A histidine on a helix, flanking an exposed β-strand edge, is the landmark of this site on an SCP domain-containing protein from Burkholderiales.

The target sequence is: MSHIHPFARRAGAALALCLALPPIPARAGEAPDLATGVLAEVNRYRVSQGLVPLVADDRLQAITLAHSQAMAQQGRLSHGGFQQRFDRSGARLCVENLAAGSLQPARVVAAWQRSPEHHRNLLEPRVQVAGVAATGSVVSLLACRFDSP

The starting minibinder, 74 residues long, is: VRIDLILVDGRVYVQNYSLVYERDADGRVRARRRHAALYDPRGDRVLVSVEVDPDDPDADERIEAAFREALARL

Structure prediction before any mutation:
Amino acid sequence: MSHIHPFARRAGAALALCLALPPIPARAGEAPDLATGVLAEVNRYRVSQGLVPLVADDRLQAITLAHSQAMAQQGRLSHGGFQQRFDRSGARLCVENLAAGSLQPARVVAAWQRSPEHHRNLLEPRVQVAGVAATGSVVSLLACRFDSP
Amino acid sequence: VRIDLILVDGRVYVQNYSLVYERDADGRVRARRRHAALYDPRGDRVLVSVEVDPDDPDADERIEAAFREALARL
Repeated sequence: MSHIHPFARRAGAALALCLALPPIPARAGEAPDLATGVLAEVNRYRVSQGLVPLVADDRLQAITLAHSQAMAQQGRLSHGGFQQRFDRSGARLCVENLAAGSLQPARVVAAWQRSPEHHRNLLEPRVQVAGVAATGSVVSLLACRFDSP
Repeated sequence: VRIDLILVDGRVYVQNYSLVYERDADGRVRARRRHAALYDPRGDRVLVSVEVDPDDPDADERIEAAFREALARL
């Protein structure tokens, strides 16, 4: 009577080479969604320009999701209903960028960067929070400032 | 604007819309700088840029007309 369960754990000198360990993989077969990639690209650009990154906000996320779905169902981009979106946001200032026609986050953001007024919205220094959502290639970004309290 | 306008001659174009909203001192919502652009990713350039009155009820129709006109010239 001396059977010992070997622990599968290897303590180790190999872990002392943690520079050699592969990164923990993302879940297999899953790529970042378009909206997540767009926010990441926008924030990389903002930081490169000396601005704070936008913090994802659940309310703005829900607003942008609903708007991207409505636009995709109608087959057209529109700022229609902006009064209602702004009221629901509870913000004092928002900038809104919309896009359709690319599934590549870098191309969506490049399209905005090449357009002066869309570019100006990406670099609005007064905004601090955002929602970004996509339905197909239809992207809605809403970046806002809340009141200070 | 209609999303099917982005597929012309087998090429994909990107439609861009921008708007700014803010609350003024009396608490009213003001929309500003309502703008649209059509982007060609192959040339990395804007084909057309349109500014419209944020309060124009026909703003989207005006943008669509400007996009159609620009695409017809390609």

Every structure and effect on binding here comes from computation, with no experiment behind it.

That histidine, target H118, hydrogen-bonds to the backbone of the binder's first strand, which pairs with the target edge from R92 to A100. One end of the strand lies against target F82 and F86, while the binder's N-terminal loop runs along target G75 to L77. Residues below are the binder's unless assigned to the target. Each design is made from, and compared with, the baseline, meaning the best design so far.

The interaction made by the Y21->H/D44->I/D60->Y variant is predicted to lose a great deal of strength against the baseline. Originally, Y21 in the first strand rests on target F82 and F86, D44 in the fourth pairs with target R114, and D60 in the helix hydrogen-bonds to target S78. The variant cannot be placed reliably, so no single substitution can be blamed.

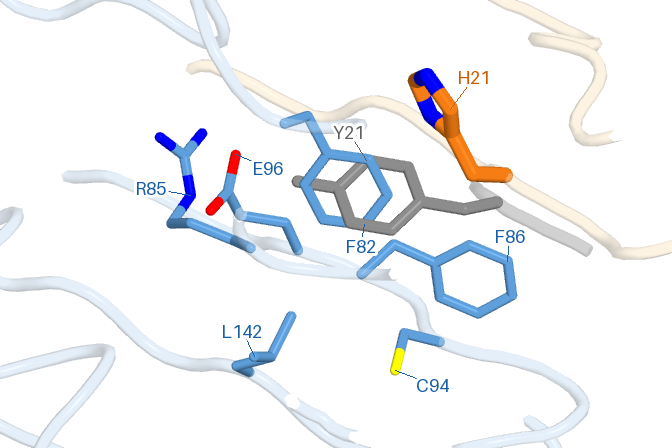
Y21->H is shown with the old side chain gray, the new one orange, and target residues including F82, F86 and E96 blue. Here and below, any dashes link polar atoms that lie close in one sampled model; the description keeps to bonds found in a majority of the models.

With Y21->F/H35->W/P54->D, the modelled complex seems more loosely bound. F21 lacks the hydroxyl to bond with target E96 and retains only its contact with target F86. W35 leans on target E117 as histidine did, and loop position 54 stays peripheral. Q15 and N16 also lose hydrogen bonds, so poorer seating of the whole strand may be responsible.

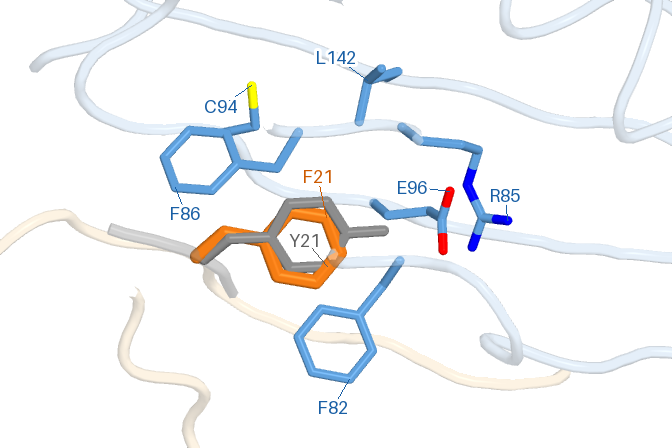
Y21->F is shown beside target F82, F86, C94 and E96.

Our model suggests that Y17->L/R42->E/L47->I enhances recognition of the target, and all three substitutions are carried forward. In the first strand, L17 keeps tyrosine's backbone bonds and its seat among target L77, S78, H79 and L98. Positions 42 and 47 make no lasting contact, and V12 leaves target G101. A compact aliphatic group may suit this leucine-lined patch, but the contacts do not explain the gain.

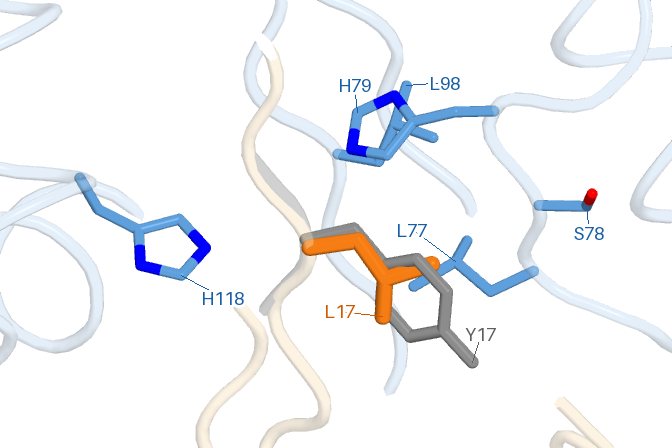
Y17->L is shown among target L77, S78, H79, L98 and H118.

Under R32->L/R33->L/E64->D, the predicted affinity moves sharply downward. In the baseline, loop residue R33 pairs with target E117 and hydrogen-bonds to target N121, neither of which a leucine side chain can do. Shortening E64 could strain its salt bridge to target R76. These costs may outweigh removing R32's charge near target R126, though there is no dependable pose to inspect.

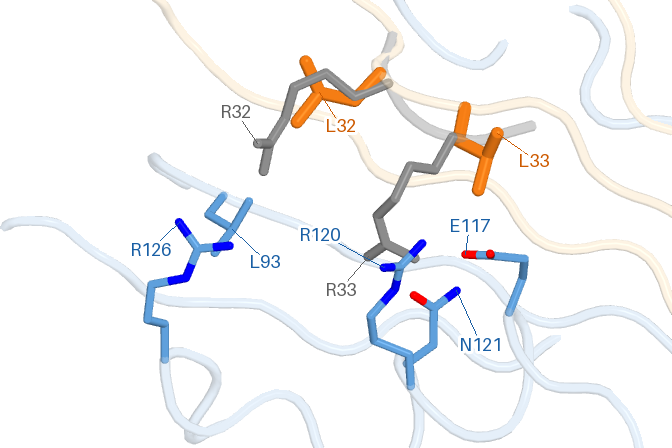
R32->L/R33->L is shown near target E117, R120, N121 and R126.

The I3->L variant gives a predicted affinity gain and becomes the baseline. This loop residue keeps its backbone bond to target G75 while trading contact with target A100 for target L77 and V138. Moving the side-chain branch outward probably fits this hydrophobic corner better. The gain comes even though E22 loses its salt bridge to target R126.

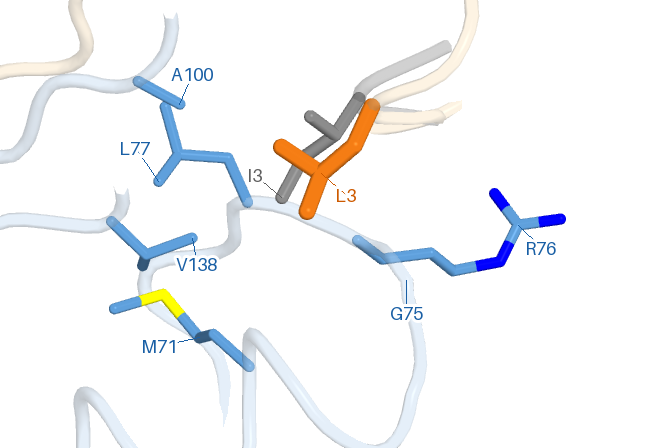
I3->L is shown with target G75, R76, L77, A100 and V138.

The V14->I/R62->H interaction is expected to keep about the strength of the baseline, which stays in place. The larger I14, in the first strand, shifts from target A111 to target L103 and R107, apparently an even trade. Helix position 62 stays clear of the target with either side chain.

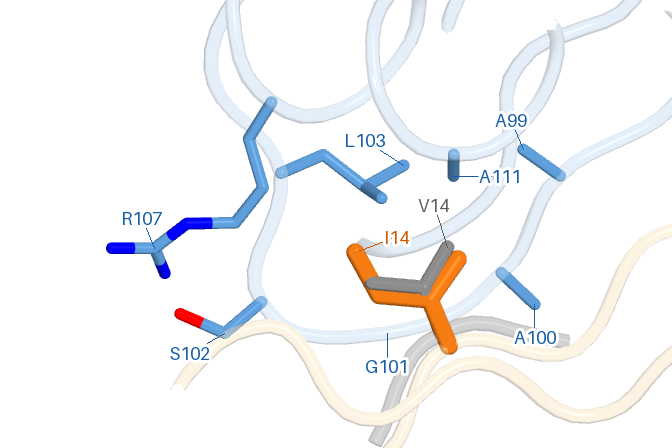
V14->I is shown near target L103, R107 and A111.

With N16->A/E69->A, the computed complex seems more tightly bound, and both substitutions join the baseline. N16 lies against target A111, W112 and H118, hydrogen-bonding to the tryptophan; alanine keeps only the packing and backbone bond with target H118. Helix position 69 makes no steady contact either way. Burying a polar amide may cost more than it returns, but the two substitutions are not tested separately.

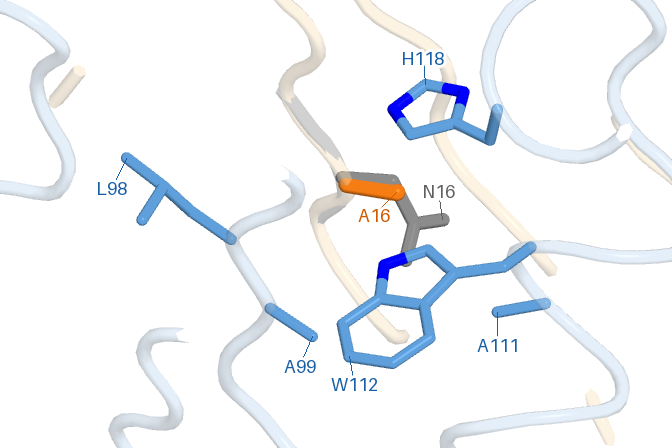
N16->A is shown beside target A111, W112 and H118.

Our model suggests that L19->F/E22->Y/R32->V hardly affects recognition, so the baseline stands. F19 meets target H79 and F82 just as leucine does, and Y22 takes over glutamate's contact with target L93. V32 removes a positive charge near target R126, yet the combination of larger rings and less repulsion brings no net benefit.

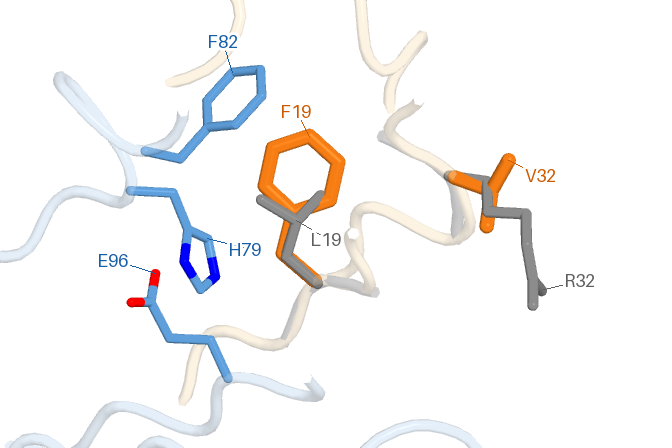
L19->F/R32->V is shown with target H79, F82 and E96, the old binder superimposed on the new pose.

Under I6->T/V14->I, the predicted affinity scarcely moves, and neither substitution is kept. Loop residue T6 covers target A100 and G101 like isoleucine, suggesting that this spot tolerates some polarity. I14 adds target L103 and R107 to its contact with target A111, while Y21 loses its side-chain contacts with target C94 and E96.

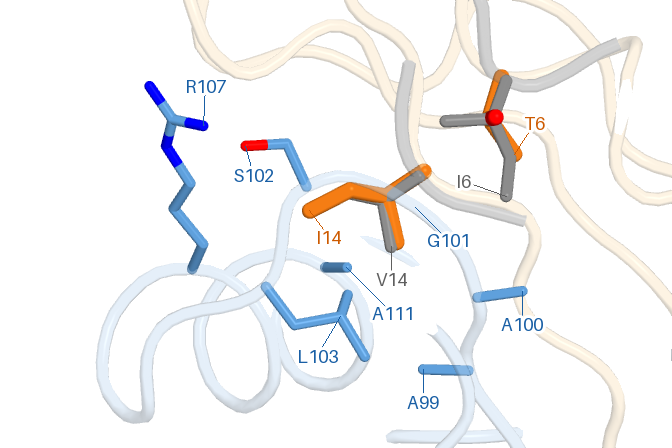
I6->T/V14->I is shown with target A100, G101, L103, R107 and A111.

For Y13->L/Q15->L, the prediction is affinity parity, leaving the baseline unchanged. Loop position 13 only grazes target A100 and G101 with either residue. L15 preserves the backbone bond to target A100 and adds hydrophobic contact with target L77. Losses elsewhere may offset this, as I6 disengages and E64 parts from target R76.

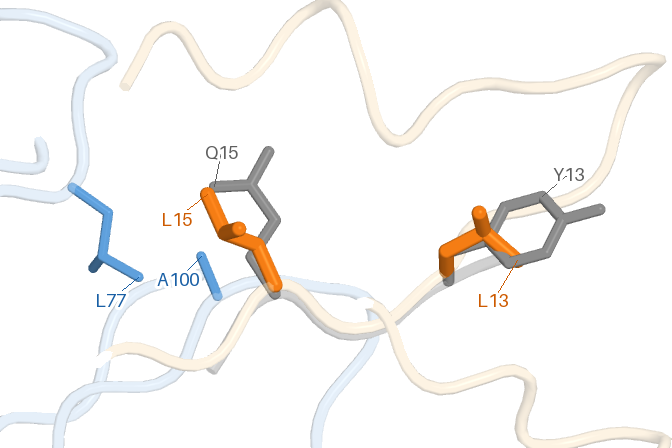
Y13->L/Q15->L is shown beside target L77 and A100.

The interaction made by V14->I/V29->G roughly matches the baseline in computed strength, and the design is set aside. I14 again reaches further, here to target G101, S102 and R107. In the second strand, glycine gives up most of valine's contact with target F82, Q83 and F86. The effects could cancel, or both could be small.

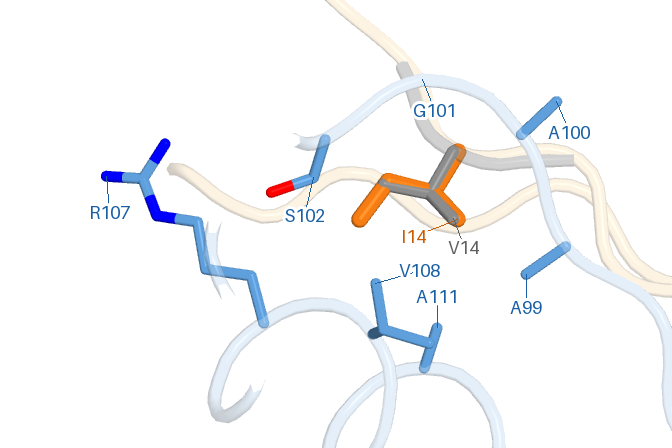
V14->I is shown with target G101, S102, R107 and A111.

With V14->A/Y21->L, the modelled complex seems about as tightly bound, and the baseline holds. A14 no longer reaches target A111. L21 loses the hydrogen bond to target E96 but still covers target F82 and F86 and keeps the backbone bond to target C94. A sizeable hydrophobic side chain therefore appears sufficient here, at least alongside A14.

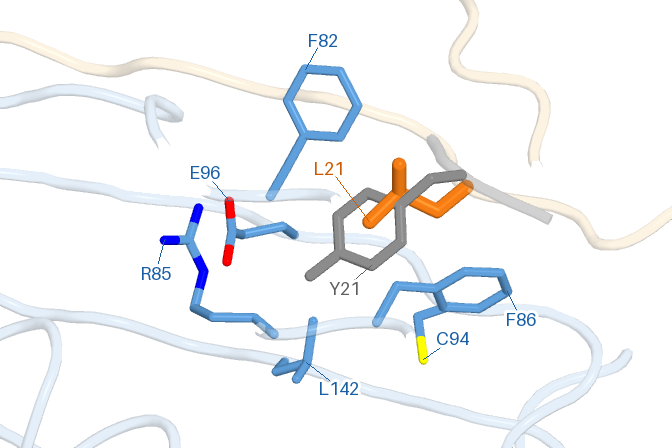
Y21->L is shown among target F82, F86, C94 and E96.

Our model suggests that V29->G alone leaves recognition essentially unchanged, and it is not retained. Glycine merely brushes target F86, while Y21 gains contact with target Q83 and releases target E96. Valine's packing thus seems dispensable, perhaps because its neighbours adjust.

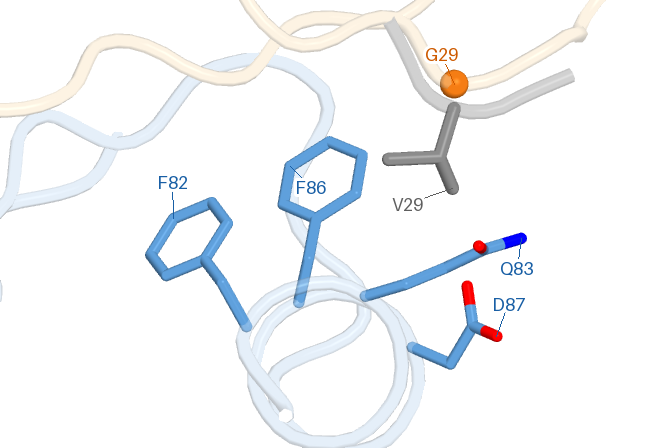
V29->G is shown near target F82, Q83, F86 and D87.

Under Y21->V/R33->P/A36->S, the expected affinity moves downward. V21 still touches both target phenylalanines but falls short of target E96 and L142. Proline removes all of R33's contacts, including those with target E117 and N121, while position 36 remains at the fringe of target H118. Since leucine at 21 sheds the same contacts without evident harm, the loss of R33 is a plausible cause, though valine's shape could also matter.

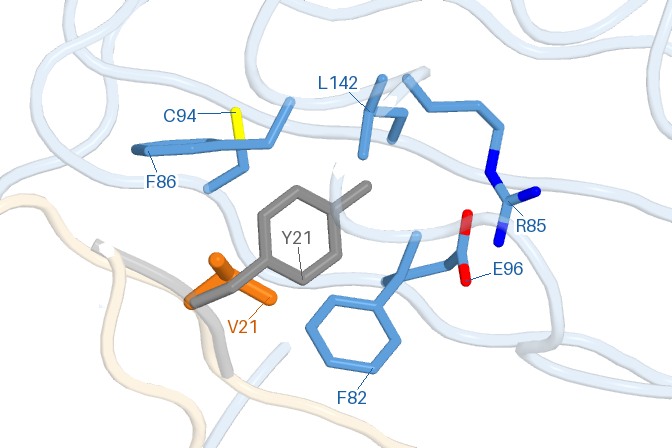
Y21->V is shown with target F82, F86, E96 and L142.

The Y21->R variant gives a predicted affinity loss. Arginine still lies along target F82 and F86, but it hydrogen-bonds to target Q83 instead of target E96 and leaves target L142. Nearby, A31 comes off target F82, and L19 swaps a backbone bond from target N121 to target H79. A charged group probably sits poorly in this largely hydrophobic patch and disturbs its neighbours.

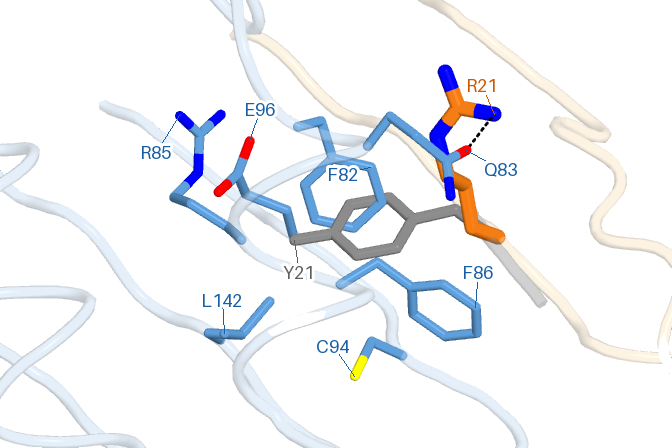
Y21->R is shown among target F82, Q83, F86 and E96.

The E22->P/Y39->F interaction is predicted to be far weaker than the baseline's. P22 loses contact with target L93, and the binder shifts, pulling I6 and V14 off their target partners. F39, in the third strand, keeps target A111 and R114 but loses target A110. Proline lacks an amide hydrogen and fits β-strands poorly, making it the likelier cause, although it is not tested alone.

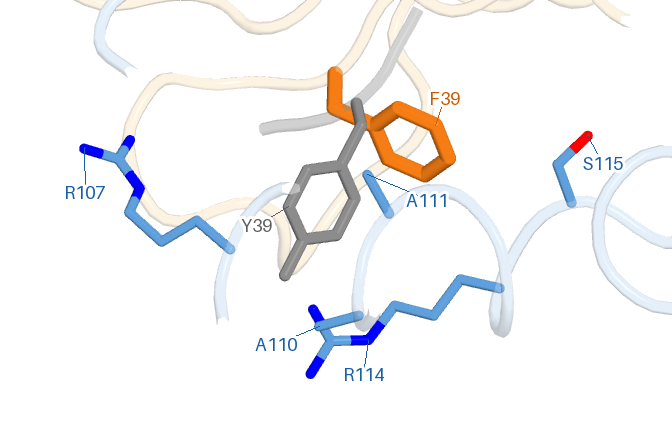
Y39->F is shown beside target A110, A111 and R114.

With V20->N/H35->K/V46->D, the computed complex seems much more loosely bound. N20 exchanges hydrophobic contact with target V95 for a hydrogen bond to target N121, and R33 loses its own bond to that residue. In the fourth strand, D46 replaces packing against target R114 and S115 with a salt bridge to the arginine. K35 keeps target E117 and adds target H118. The new polar contacts apparently fail to repay the lost packing.

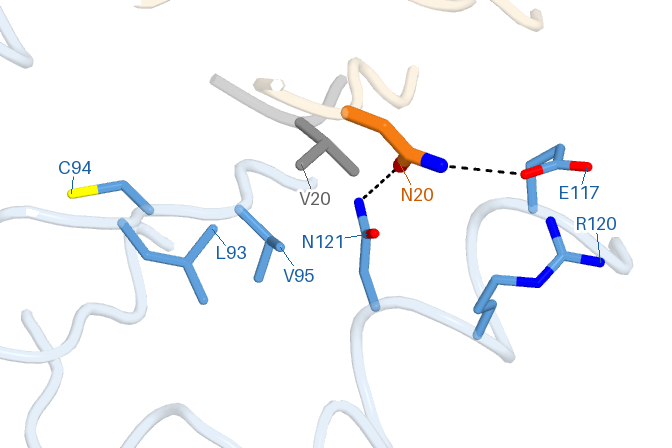
V20->N is shown near target V95, E117, R120 and N121.

The best design overall carries I3->L/N16->A/Y17->L/R42->E/L47->I/E69->A. It is predicted to bind far better than the starting design, and its interface is modelled with confidence.

Its sequence is: VRLDLILVDGRVYVQALSLVYERDADGRVRARRRHAALYDPEGDRVIVSVEVDPDDPDADERIEAAFRAALARL

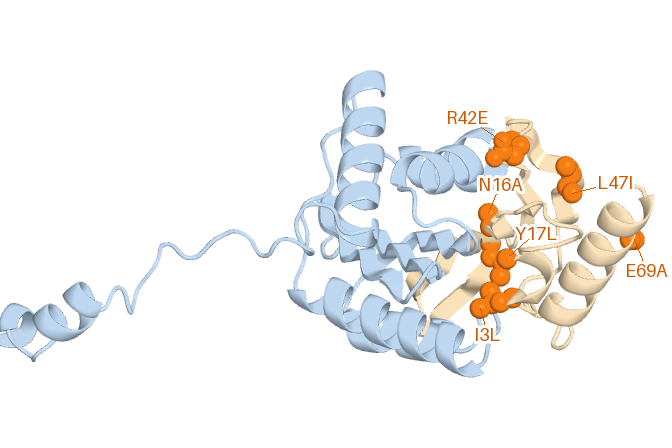
The final complex is shown with the target pale blue, the binder pale orange, and side chains that differ from the start as orange spheres.

The predictions favor a binder built around a regular strand, Q15 to R23, that pairs with the target's exposed edge and offers backbone bonds to target H79, H118 and N121. The clearest side-chain preference is leucine over isoleucine at 3, although its added contacts with target L77 and V138 do not persist in the final model. A small residue at 16 and leucine at 17 belong to favorable combinations, as does E42, which pairs with target R107 in the final complex, but none earns individual credit.

Along the rest of the strand, the models favor hydrophobic residues: leucine or phenylalanine at 19, valine at 20 against target V95, and tyrosine or leucine at 21 against target F82 and F86. Less directly, they support keeping R33 beside target E117 and N121, and V46 against target R114. Positions 14 and 29 appear tolerant, so extra contact there is no guarantee of improvement. The predictions argue against arginine at 21 and, on the evidence of combined substitutions, against proline in the pairing strand, polar replacements for V20 and V46, and stripping several polar contacts from the rim at once.